# An antibody Fv against ribonuclease P protein component 4

The target is ribonuclease P protein component 4 from Methanocorpusculum labreanum: MAKAEKGVSAKKIAQERVDILFERAKEARDEPELSARYVSLAREMAMKQRVRLAHYHRRSFCPSCHAYFIPGTNLRVRIQHGKIIYTCGICGAVTRIPLNKKTESR

The starting antibody Fv is: VH: EVQLVQSGAEVKKPGASVKVSCKASGYGFAYQFLHWVRQAPGQGLEWIGGIVGVNSKKFYRRKFQGRVTMTADTSTSTVYMELSSLRSEDTAVYYCARRERFRRALGYWGQGTLVTVSS VL: DVQVTQSPSSLSASVGDRVTITCRSSESFDEDDDDNYLSWYLHKPGKAPQLLIYEVSNRASGVPDRFSGSGSGTDFTLTISSLQPEDFATYYCQQMDNGIVTFGQGTKVEIK

Folding the sequences together gives this model.
Amino acid sequence: MAKAEKGVSAKKIAQERVDILFERAKEARDEPELSARYVSLAREMAMKQRVRLAHYHRRSFCPSCHAYFIPGTNLRVRIQHGKIIYTCGICGAVTRIPLNKKTESR
Amino acid sequence: EVQLVQSGAEVKKPGASVKVSCKASGYGFAYQFLHWVRQAPGQGLEWIGGIVGVNSKKFYRRKFQGRVTMTADTSTSTVYMELSSLRSEDTAVYYCARRERFRRALGYWGQGTLVTVSS
Amino acid sequence: DVQVTQSPSSLSASVGDRVTITCRSSESFDEDDDDNYLSWYLHKPGKAPQLLIYEVSNRASGVPDRFSGSGSGTDFTLTISSLQPEDFATYYCQQMDNGIVTFGQGTKVEIK
Repeated sequence: MAKAEKGVSAKKIAQERVDILFERAKEARDEPELSARYVSLAREMAMKQRVRLAHYHRRSFCPSCHAYFIPGTNLRVRIQHGKIIYTCGICGAVTRIPLNKKTESR
Repeated sequence: EVQLVQSGAEVKKPGASVKVSCKASGYGFAYQFLHWVRQAPGQGLEWIGGIVGVNSKKFYRRKFQGRVTMTADTSTSTVYMELSSLRSEDTAVYYCARRERFRRALGYWGQGTLVTVSS
Repeated sequence: DVQVTQSPSSLSASVGDRVTITCRSSESFDEDDDDNYLSWYLHKPGKAPQLLIYEVSNRASGVPDRFSGSGSGTDFTLTISSLQPEDFATYYCQQMDNGIVTFGQGTKVEIK
């Protein structure tokens, strides 16, 4: 019978593969279609296995058009009024993130 | 520099479909968000929808949902707009257009494609 | 969906006149002062539309100084300070939000 151990193992495996897929997307940044494919696969796997995307993965692609972000090429980052503002260079979507003062400074 | 070159004029009967192409050049196709805009005689500009080059993500105006299909061919840097169940009201000049990177404006336009729908 | 409404629908003017066209957006996008999304286009029969003004007040490349844009919130204005013969055309304002594009109905500027 299906067991809790199998469900936990499947979720852990999915998380590891999601992490690998985002790493591949980063490595393929000079090939935008390939990076986008890695992002798509990671998102599909996370949804299918009900794995939550880490904060840094969610920030690595456009929430509207799903393109993988390459700062300066298809992502503009600004700091305005206590917020970090992401502007997607492809679709124009704007994401506003409150500044986190708990950045590593050491 | 950046150029959008569209396919030629079409004459169609009501009920048919039309497929208009737009070949994009310039910086990489993956970075382009291509839009389709039409103008019927005596009417203003009307946005139909758009498609993102890198992943074919589509955005359709609700009015056209169900009748329009947009596709992209990355190997030829070409986008297509297919409009089905044509009516005489679909007679228009159809433009492809592209936004400038990081701007919410359509800075680059194709030459237009006249589609005539008549019995 | 965002709606944009232009005024007037048409106007008659002479060369040298100052022309003002207004556009009202159903929604404001000025949460941060730096992000204004309204654009203006010129359109003549037989030609593709031409971008004149982007992000409220920035002239597109090659657009003469007589064209200027202003506004904030929901109310925006295109001004032609001294109308030239080539400026007789139809003008459109445009918003874009989350990949969705909306044009105003147009303002036809005709020779008097």

Residues are numbered sequentially along each chain, not by an antibody convention. Binder residues are marked heavy or light, and all others belong to the target. Every structure and effect on binding described here is computed, not measured in a laboratory.

The site includes a helical patch at Pro32, Glu33 and Ala36, and loops around Cys65, Thr73 and Gly89 through Cys91. The starting heavy chain meets these with nonpolar packing and hydrogen bonds to the target backbone. Aspartates in the light chain's first binding loop, CDR-L1, pair with Arg96 on a target strand.

## 1. Heavy Phe102 to Leu

Given heavy Phe102 to Leu, the variant is expected to bind about as well as the starting design. In CDR-H3, the phenyl ring lies against Thr73 through Arg76, Cys88 and Gly89. Leucine keeps Asn74 through Arg76 and adds Gly72, but loses the rest, including a main-chain hydrogen bond with Gly89. New packing by heavy Ala30 and Tyr31 may compensate. The starting sequence remains the working design.

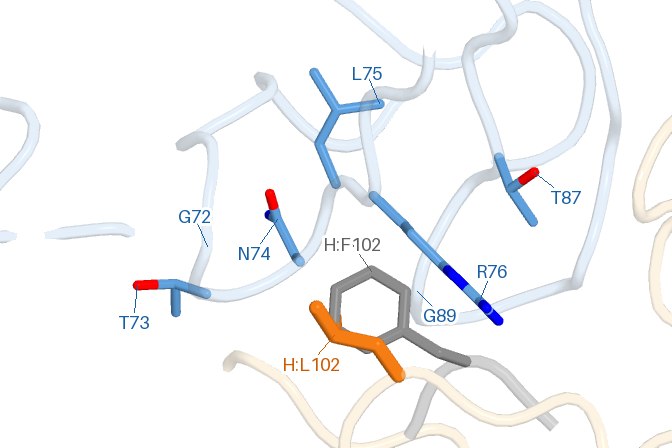
Heavy Phe102 to Leu, with the old side chain gray, the new one orange, and target residues including Asn74, Leu75, Arg76 and Gly89 blue. The close-ups each come from a single predicted structure, whose polar contacts are dashed; the discussion ignores those that don't recur across predictions.

## 2. Heavy Phe33 to Met, Arg99 to Asn and Phe102 to Tyr; light Glu31 to Asp

In silico, combining heavy Phe33 to Met, Arg99 to Asn and Phe102 to Tyr with light Glu31 to Asp should raise affinity. Heavy Met33 preserves the packing on Ile90 and Cys91. Heavy Asn99 hydrogen-bonds to the backbone of that pair, where arginine bonds to Gly89 and Ile90. Heavy Tyr102 gains Thr87 while giving up Thr73 and the main-chain bond to Gly89, and light position 31 makes no lasting contact either way. This design cannot assign credit among the mutations, and all four enter the working design.

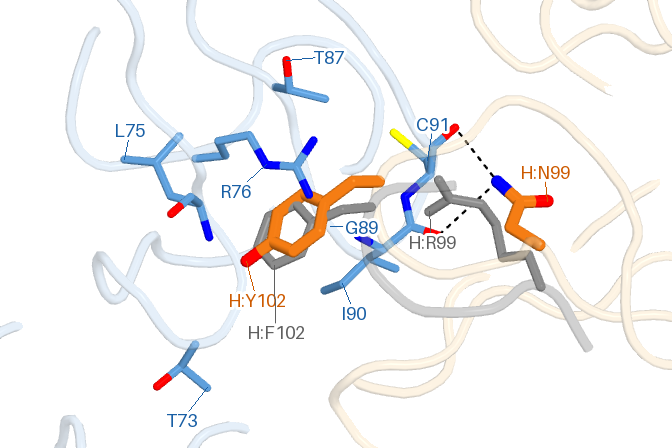
Heavy Phe102 to Tyr and Arg99 to Asn beside target Arg76, Thr87 and Gly89 through Cys91.

## 3. Light Asp33 to Val

Once light Asp33 to Val is in the sequence, predicted affinity is essentially unchanged. The aspartate forms salt bridges with Lys83 and Arg96, whereas valine rests against Ile85 and Arg96. Nonpolar contact may be a fair exchange for charge pairing here. The working design keeps aspartate.

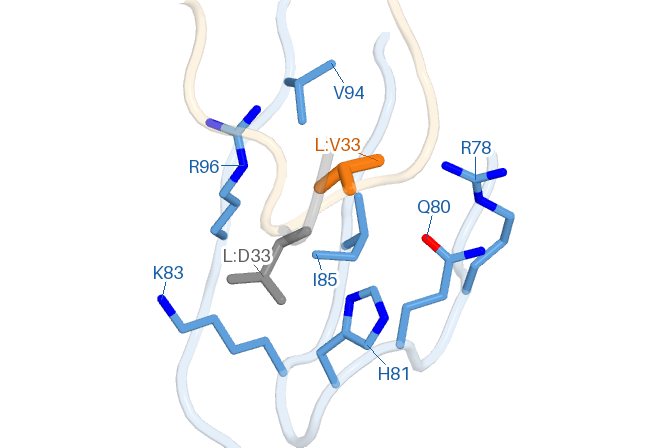
Light Asp33 to Val near target Lys83, Ile85 and Arg96.

## 4. Heavy Val52 to Pro, Val54 to Ile and Arg104 to Gly; light Met96 to Asn

Given heavy Val52 to Pro, Val54 to Ile and Arg104 to Gly with light Met96 to Asn, the variant is expected to fall short of the working design in binding. Heavy Pro52 only grazes Cys65, against which valine packs, and heavy Gly104 loses arginine's hydrogen bond and packing at Gly92. Heavy Ile54 keeps the same partners, and light position 96 stays at the fringe of Cys91. The lost contacts are plausible causes, though none is isolated. All four mutations are dropped.

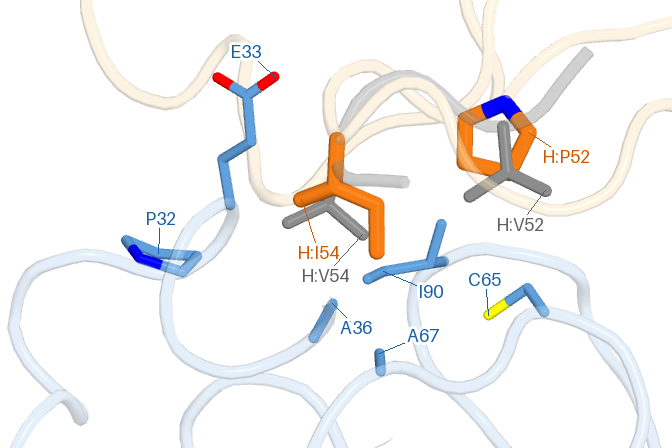
Heavy Val54 to Ile and Val52 to Pro with target Pro32, Glu33, Ala36 and Cys65.

## 5. Heavy Lys57 to Tyr

In silico, heavy Lys57 to Tyr should raise affinity slightly. This CDR-H2 lysine lies along Ser64, Cys65 and His66, while tyrosine covers only Cys65 and His66. A flat, less flexible side chain may fit the loop a little better, although no new contact accounts for the gain. The mutation is carried forward.

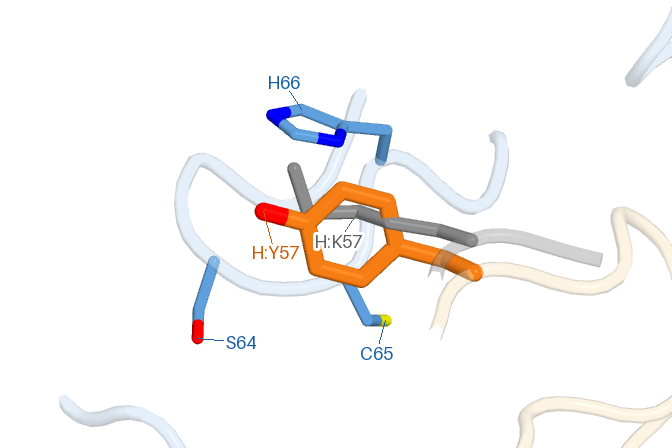
Heavy Lys57 to Tyr against target Ser64, Cys65 and His66.

## 6. Heavy Arg104 to Gln

Once heavy Arg104 to Gln is in the sequence, predicted affinity is far lower. The CDR-H3 arginine packs against Gly92 and hydrogen-bonds to its backbone. The variant cannot be placed reliably on the target, so its contacts are unknown. Glutamine can also donate hydrogen bonds, which suggests that arginine's reach or charge matters. Arginine stays.

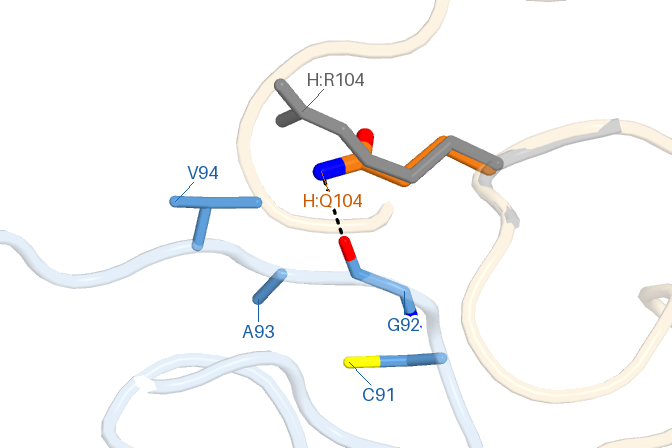
Heavy Arg104 to Gln near target Cys91 through Val94, with the old binder laid onto the new pose.

## 7. Light Tyr37 to Leu

Given light Tyr37 to Leu, the variant is expected to roughly equal the working design in binding. Tyrosine only brushes Val94, and leucine has no stable partner. Little seems to be lost, and light Asp32 and Asp34 pick up contacts with Arg96 and Val94, respectively. The mutation is not kept.

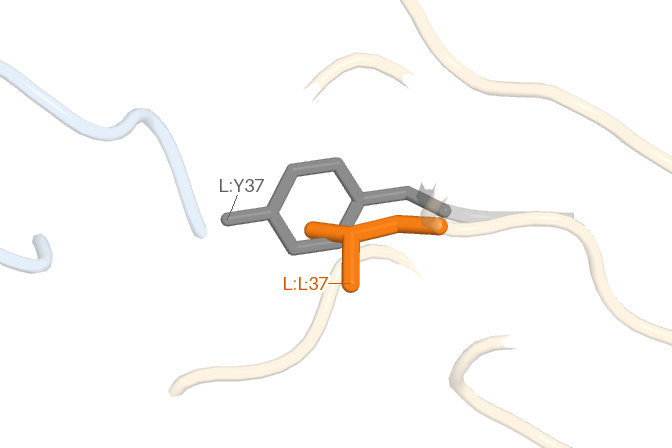
Light Tyr37 to Leu, with the old binder overlaid on the new pose and no target residue near enough to draw.

## 8. Heavy Ala30 to Tyr

In silico, heavy Ala30 to Tyr should leave affinity about the same. In CDR-H1, alanine touches Pro32, and tyrosine extends to Glu33 as well. Neighboring heavy Tyr31, however, leaves Pro32 and gains Asn74. Even with new hydrogen bonds elsewhere, the changes appear to balance, and the working design is unchanged.

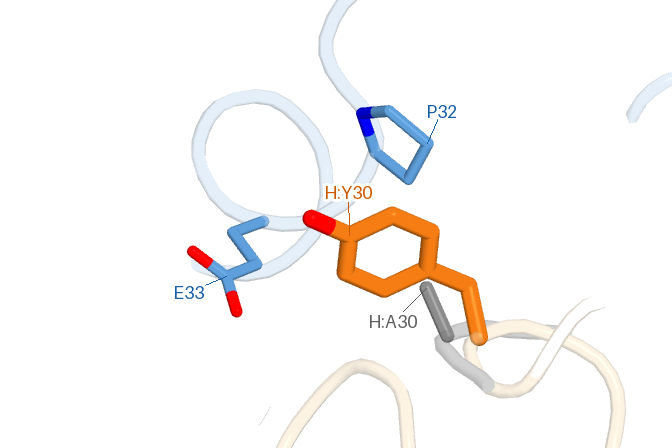
Heavy Ala30 to Tyr beside target Pro32 and Glu33.

## 9. Heavy Val52 to Phe

With heavy Val52 to Phe in the sequence, computed affinity is much lower. Valine sits against Cys65, while the variant yields no trustworthy complex. The ring may be too bulky for this part of CDR-H2. Since proline loosens the contact in design 4, the position may need valine's particular shape, and valine is retained.

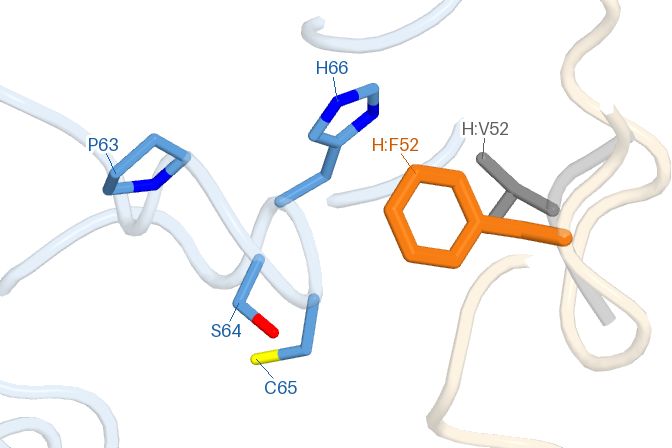
Heavy Val52 to Phe near target Pro63 through His66, with the old binder superposed on the new pose.

## 10. Heavy Tyr31 to Met

Given heavy Tyr31 to Met, the variant is expected to bind about as well as the working design. Both side chains meet Pro32, and methionine exchanges Thr73 for Asn74. An aromatic ring seems unnecessary here, but replacing it brings no advantage, so tyrosine remains.

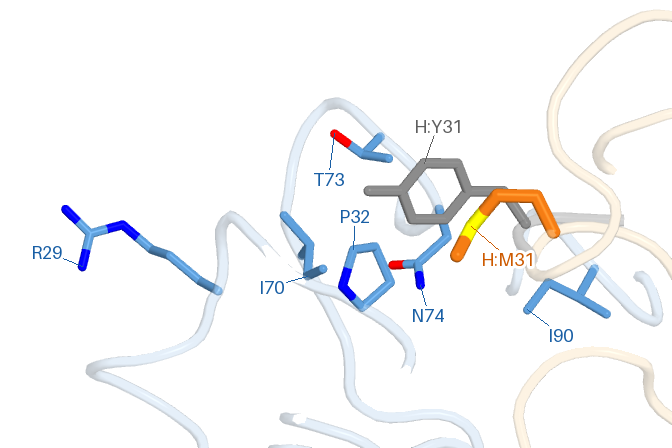
Heavy Tyr31 to Met among target Pro32, Thr73 and Asn74.

## 11. Heavy Ala30 to Leu

In silico, heavy Ala30 to Leu should raise affinity slightly. Leucine keeps alanine's contact with Pro32 and adds Glu33. Tyrosine reaches the same pair in design 8 without benefit, so reach alone is not the explanation. Leucine may differ by covering the helix without disturbing neighboring contacts. It joins the working design.

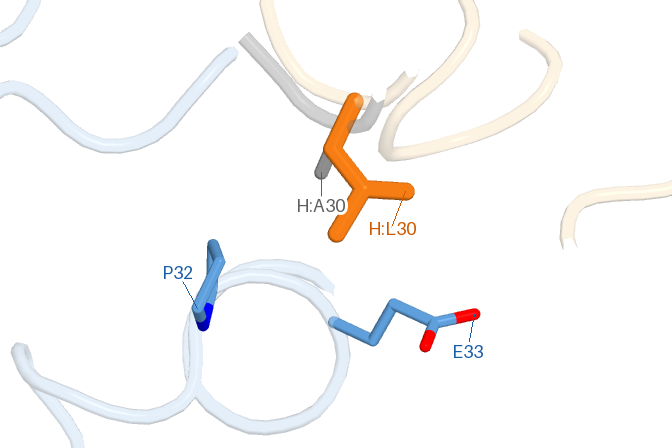
Heavy Ala30 to Leu beside target Pro32 and Glu33.

## 12. Heavy Tyr31 to Asn

Once heavy Tyr31 to Asn is in the sequence, modelled affinity is about the same. Tyrosine's packing on Pro32, Thr73 and Asn74 gives way to glancing contacts, while heavy Val54 gains Ala67. Together with the methionine result, this suggests a position that touches the target without contributing much. The mutation is set aside.

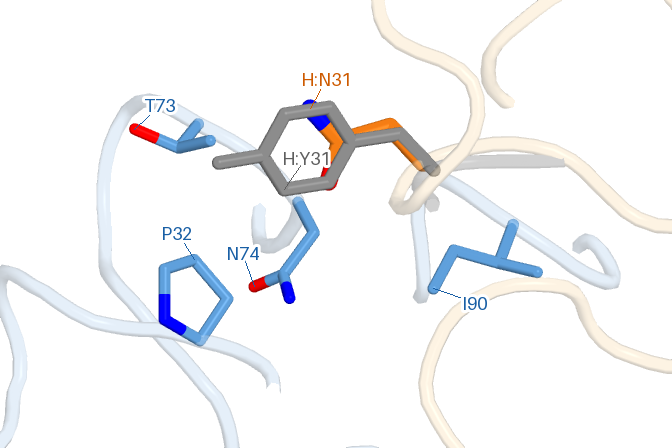
Heavy Tyr31 to Asn with target Pro32, Thr73, Asn74 and Ile90.

## 13. Heavy Asn99 to Arg

Given heavy Asn99 to Arg, the variant is expected to fall far short of the working design in binding. Asparagine hydrogen-bonds to the backbone of Ile90 and Cys91, and with arginine no dependable arrangement emerges. This reversal isolates one mutation from design 2 and supports a short amide at this loop. Arginine does fit in the starting design, so the preference probably depends on the other mutations now present. Asparagine stays.

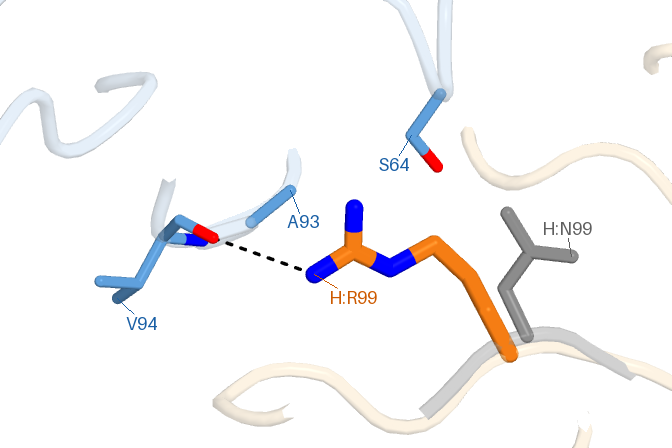
Heavy Asn99 to Arg near target Ser64, Ala93 and Val94, with the old binder laid onto the new pose.

## 14. Heavy Leu30 to Tyr and Arg104 to Val; light Asp32 to Gln and Asp35 to Gln

In silico, heavy Leu30 to Tyr and Arg104 to Val, together with light Asp32 to Gln and Asp35 to Gln, should lower affinity greatly. Heavy Tyr30 adds a hydrogen bond to the Glu33 backbone, while heavy Val104 still touches Gly92 but loses the bond to it. The light-chain glutamines replace salt bridges to Lys83 and Arg96 with hydrogen bonds and packing along Val94 through Arg96. Design 6 makes the missing arginine a likely contributor, although the lost charge pairs may also matter. None of the mutations is kept.

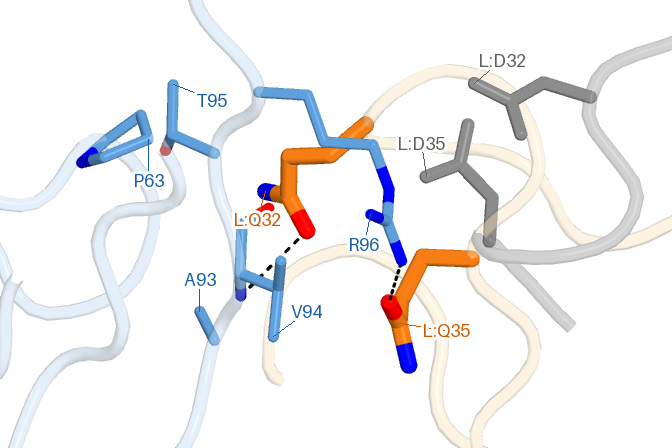
Light Asp32 to Gln and Asp35 to Gln near target Val94, Thr95 and Arg96, with the old binder overlaid on the new pose.

## 15. Heavy Tyr102 to Leu

Once heavy Tyr102 to Leu is in the sequence, predicted affinity is lower. Tyrosine spans Asn74 through Arg76 and Thr87 through Gly89. Leucine reaches only Asn74, and heavy Arg104 loses its bond to Gly92 and lies near the like-charged Arg76. In design 1, leucine matches phenylalanine but retains more of this surface, so its cost seems to depend on its surroundings and on the residue it replaces. The working design keeps tyrosine.

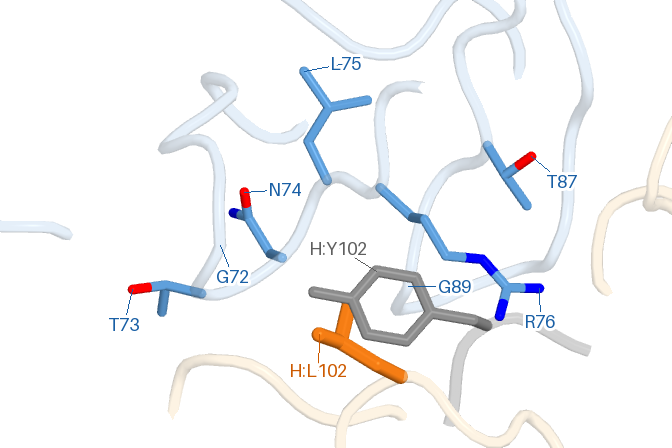
Heavy Tyr102 to Leu with target Asn74, Leu75, Arg76, Thr87 and Gly89.

## 16. Light Met96 to Val

Given light Met96 to Val, the variant is expected to bind far more weakly than the working design. This CDR-L3 methionine only skims Cys91, yet the variant has no reliable placement. Direct contacts do not explain so large an effect, though methionine might support the neighboring binding loops. It is retained.

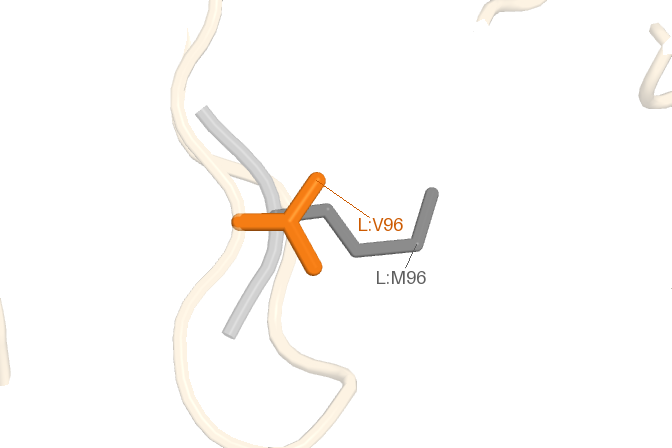
Light Met96 to Val, with the old binder superposed on the new pose and no target residue close enough to show.

## 17. Heavy Arg101 to Ser

In silico, heavy Arg101 to Ser should lower affinity. Arginine reaches from CDR-H3 to hydrogen-bond with the Thr73 backbone. Serine, probably too short to span that gap, makes only faint contact with Gly89. Heavy Leu30 and Thr74 also lose packing on the helical patch, and new light-chain contacts apparently fail to compensate. Arginine stays.

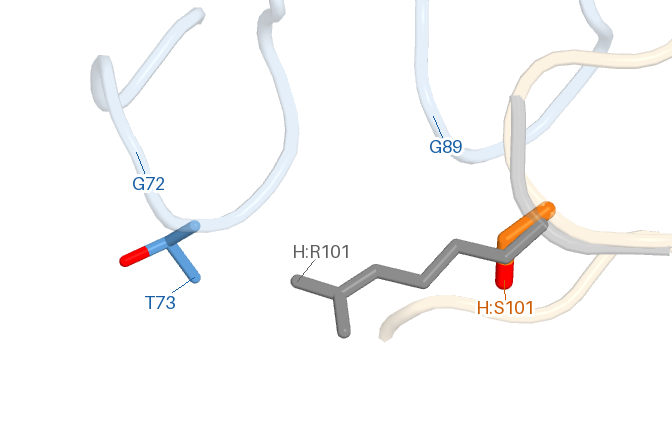
Heavy Arg101 to Ser beside target Gly72, Thr73 and Gly89.

## 18. Heavy Tyr57 to Arg

With heavy Tyr57 to Arg in the sequence, computed affinity is essentially unchanged. Arginine preserves the packing on Cys65 and His66 and adds a hydrogen bond to the Ser64 backbone, while heavy Phe59 loses Cys65. Its planar guanidinium group, which lysine lacks, may stand in for the ring. Tyrosine remains in the working design.

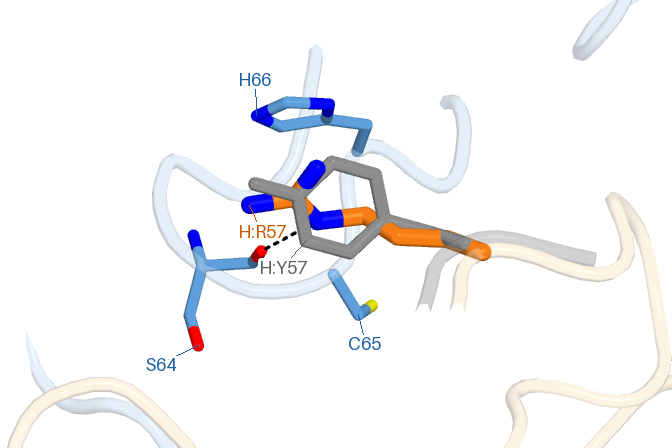
Heavy Tyr57 to Arg against target Ser64, Cys65 and His66.

## 19. Heavy Gln32 to Phe

Given heavy Gln32 to Phe, the variant is expected to surpass the working design in binding the target. Both residues make only marginal contact with Ile90, so the contacts do not explain the gain. Phenylalanine might steady CDR-H1 from within, but that is conjecture. The mutation is carried forward.

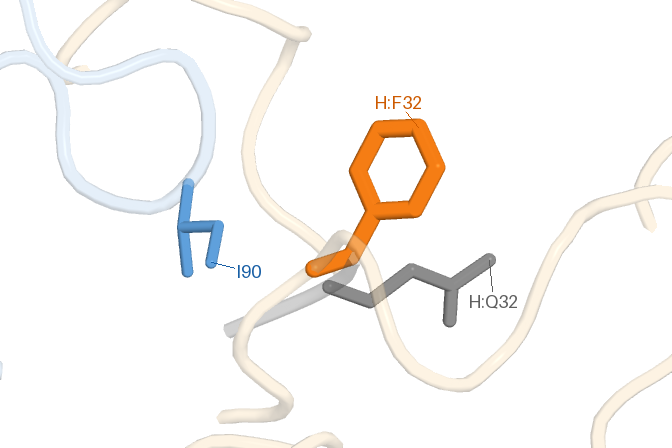
Heavy Gln32 to Phe near target Ile90.

## What the target wants from a binder

The best design overall is design 19: VH: EVQLVQSGAEVKKPGASVKVSCKASGYGFLYFMLHWVRQAPGQGLEWIGGIVGVNSYKFYRRKFQGRVTMTADTSTSTVYMELSSLRSEDTAVYYCARNERYRRALGYWGQGTLVTVSS VL: DVQVTQSPSSLSASVGDRVTITCRSSESFDDDDDDNYLSWYLHKPGKAPQLLIYEVSNRASGVPDRFSGSGSGTDFTLTISSLQPEDFATYYCQQMDNGIVTFGQGTKVEIK

It carries heavy Leu30, Phe32, Met33, Tyr57, Asn99 and Tyr102, with light Asp31. It is predicted to bind far better than the starting design, with moderate confidence in the modelled interface.

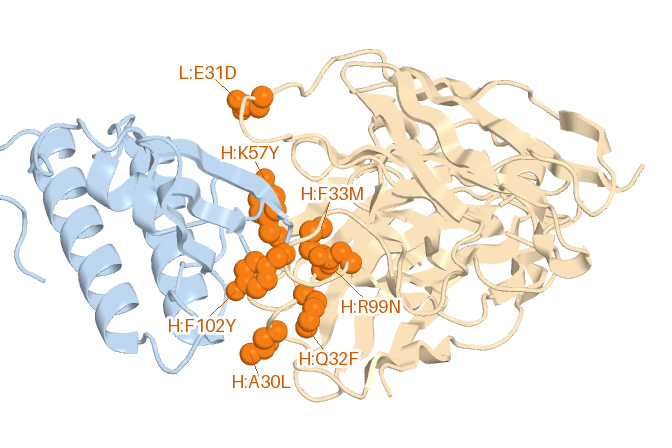
The whole final complex, with the target pale blue, the binder pale orange, and side chains that differ from the start as orange spheres.

The predictions favor a CDR-H3 that hydrogen-bonds to the target's backbone with donors of suitable length: short heavy Asn99 at Ile90, and long heavy Arg101 and Arg104 at Thr73 and Gly92. Among them, heavy Tyr102 supplies a broad ring that bridges the target segments around Leu75 and Cys88.

Around this center, they modestly favor heavy Leu30 on the helical patch and a side chain with a flat end, tyrosine or arginine, at heavy position 57. They also favor compact heavy Val52, along with heavy Phe32 and light Met96, whose value is not evident from their target contacts. Light Asp32 and Asp35 complement Lys83 and Arg96, although neither is tested alone. Heavy position 31 and light positions 33 and 37 tolerate the replacements tried.

The predictions weigh against shortening heavy Arg101 or Arg104, restoring arginine at heavy position 99 in this setting, trading heavy Tyr102 for leucine, placing a bulky ring at heavy position 52, and replacing light Met96 with valine.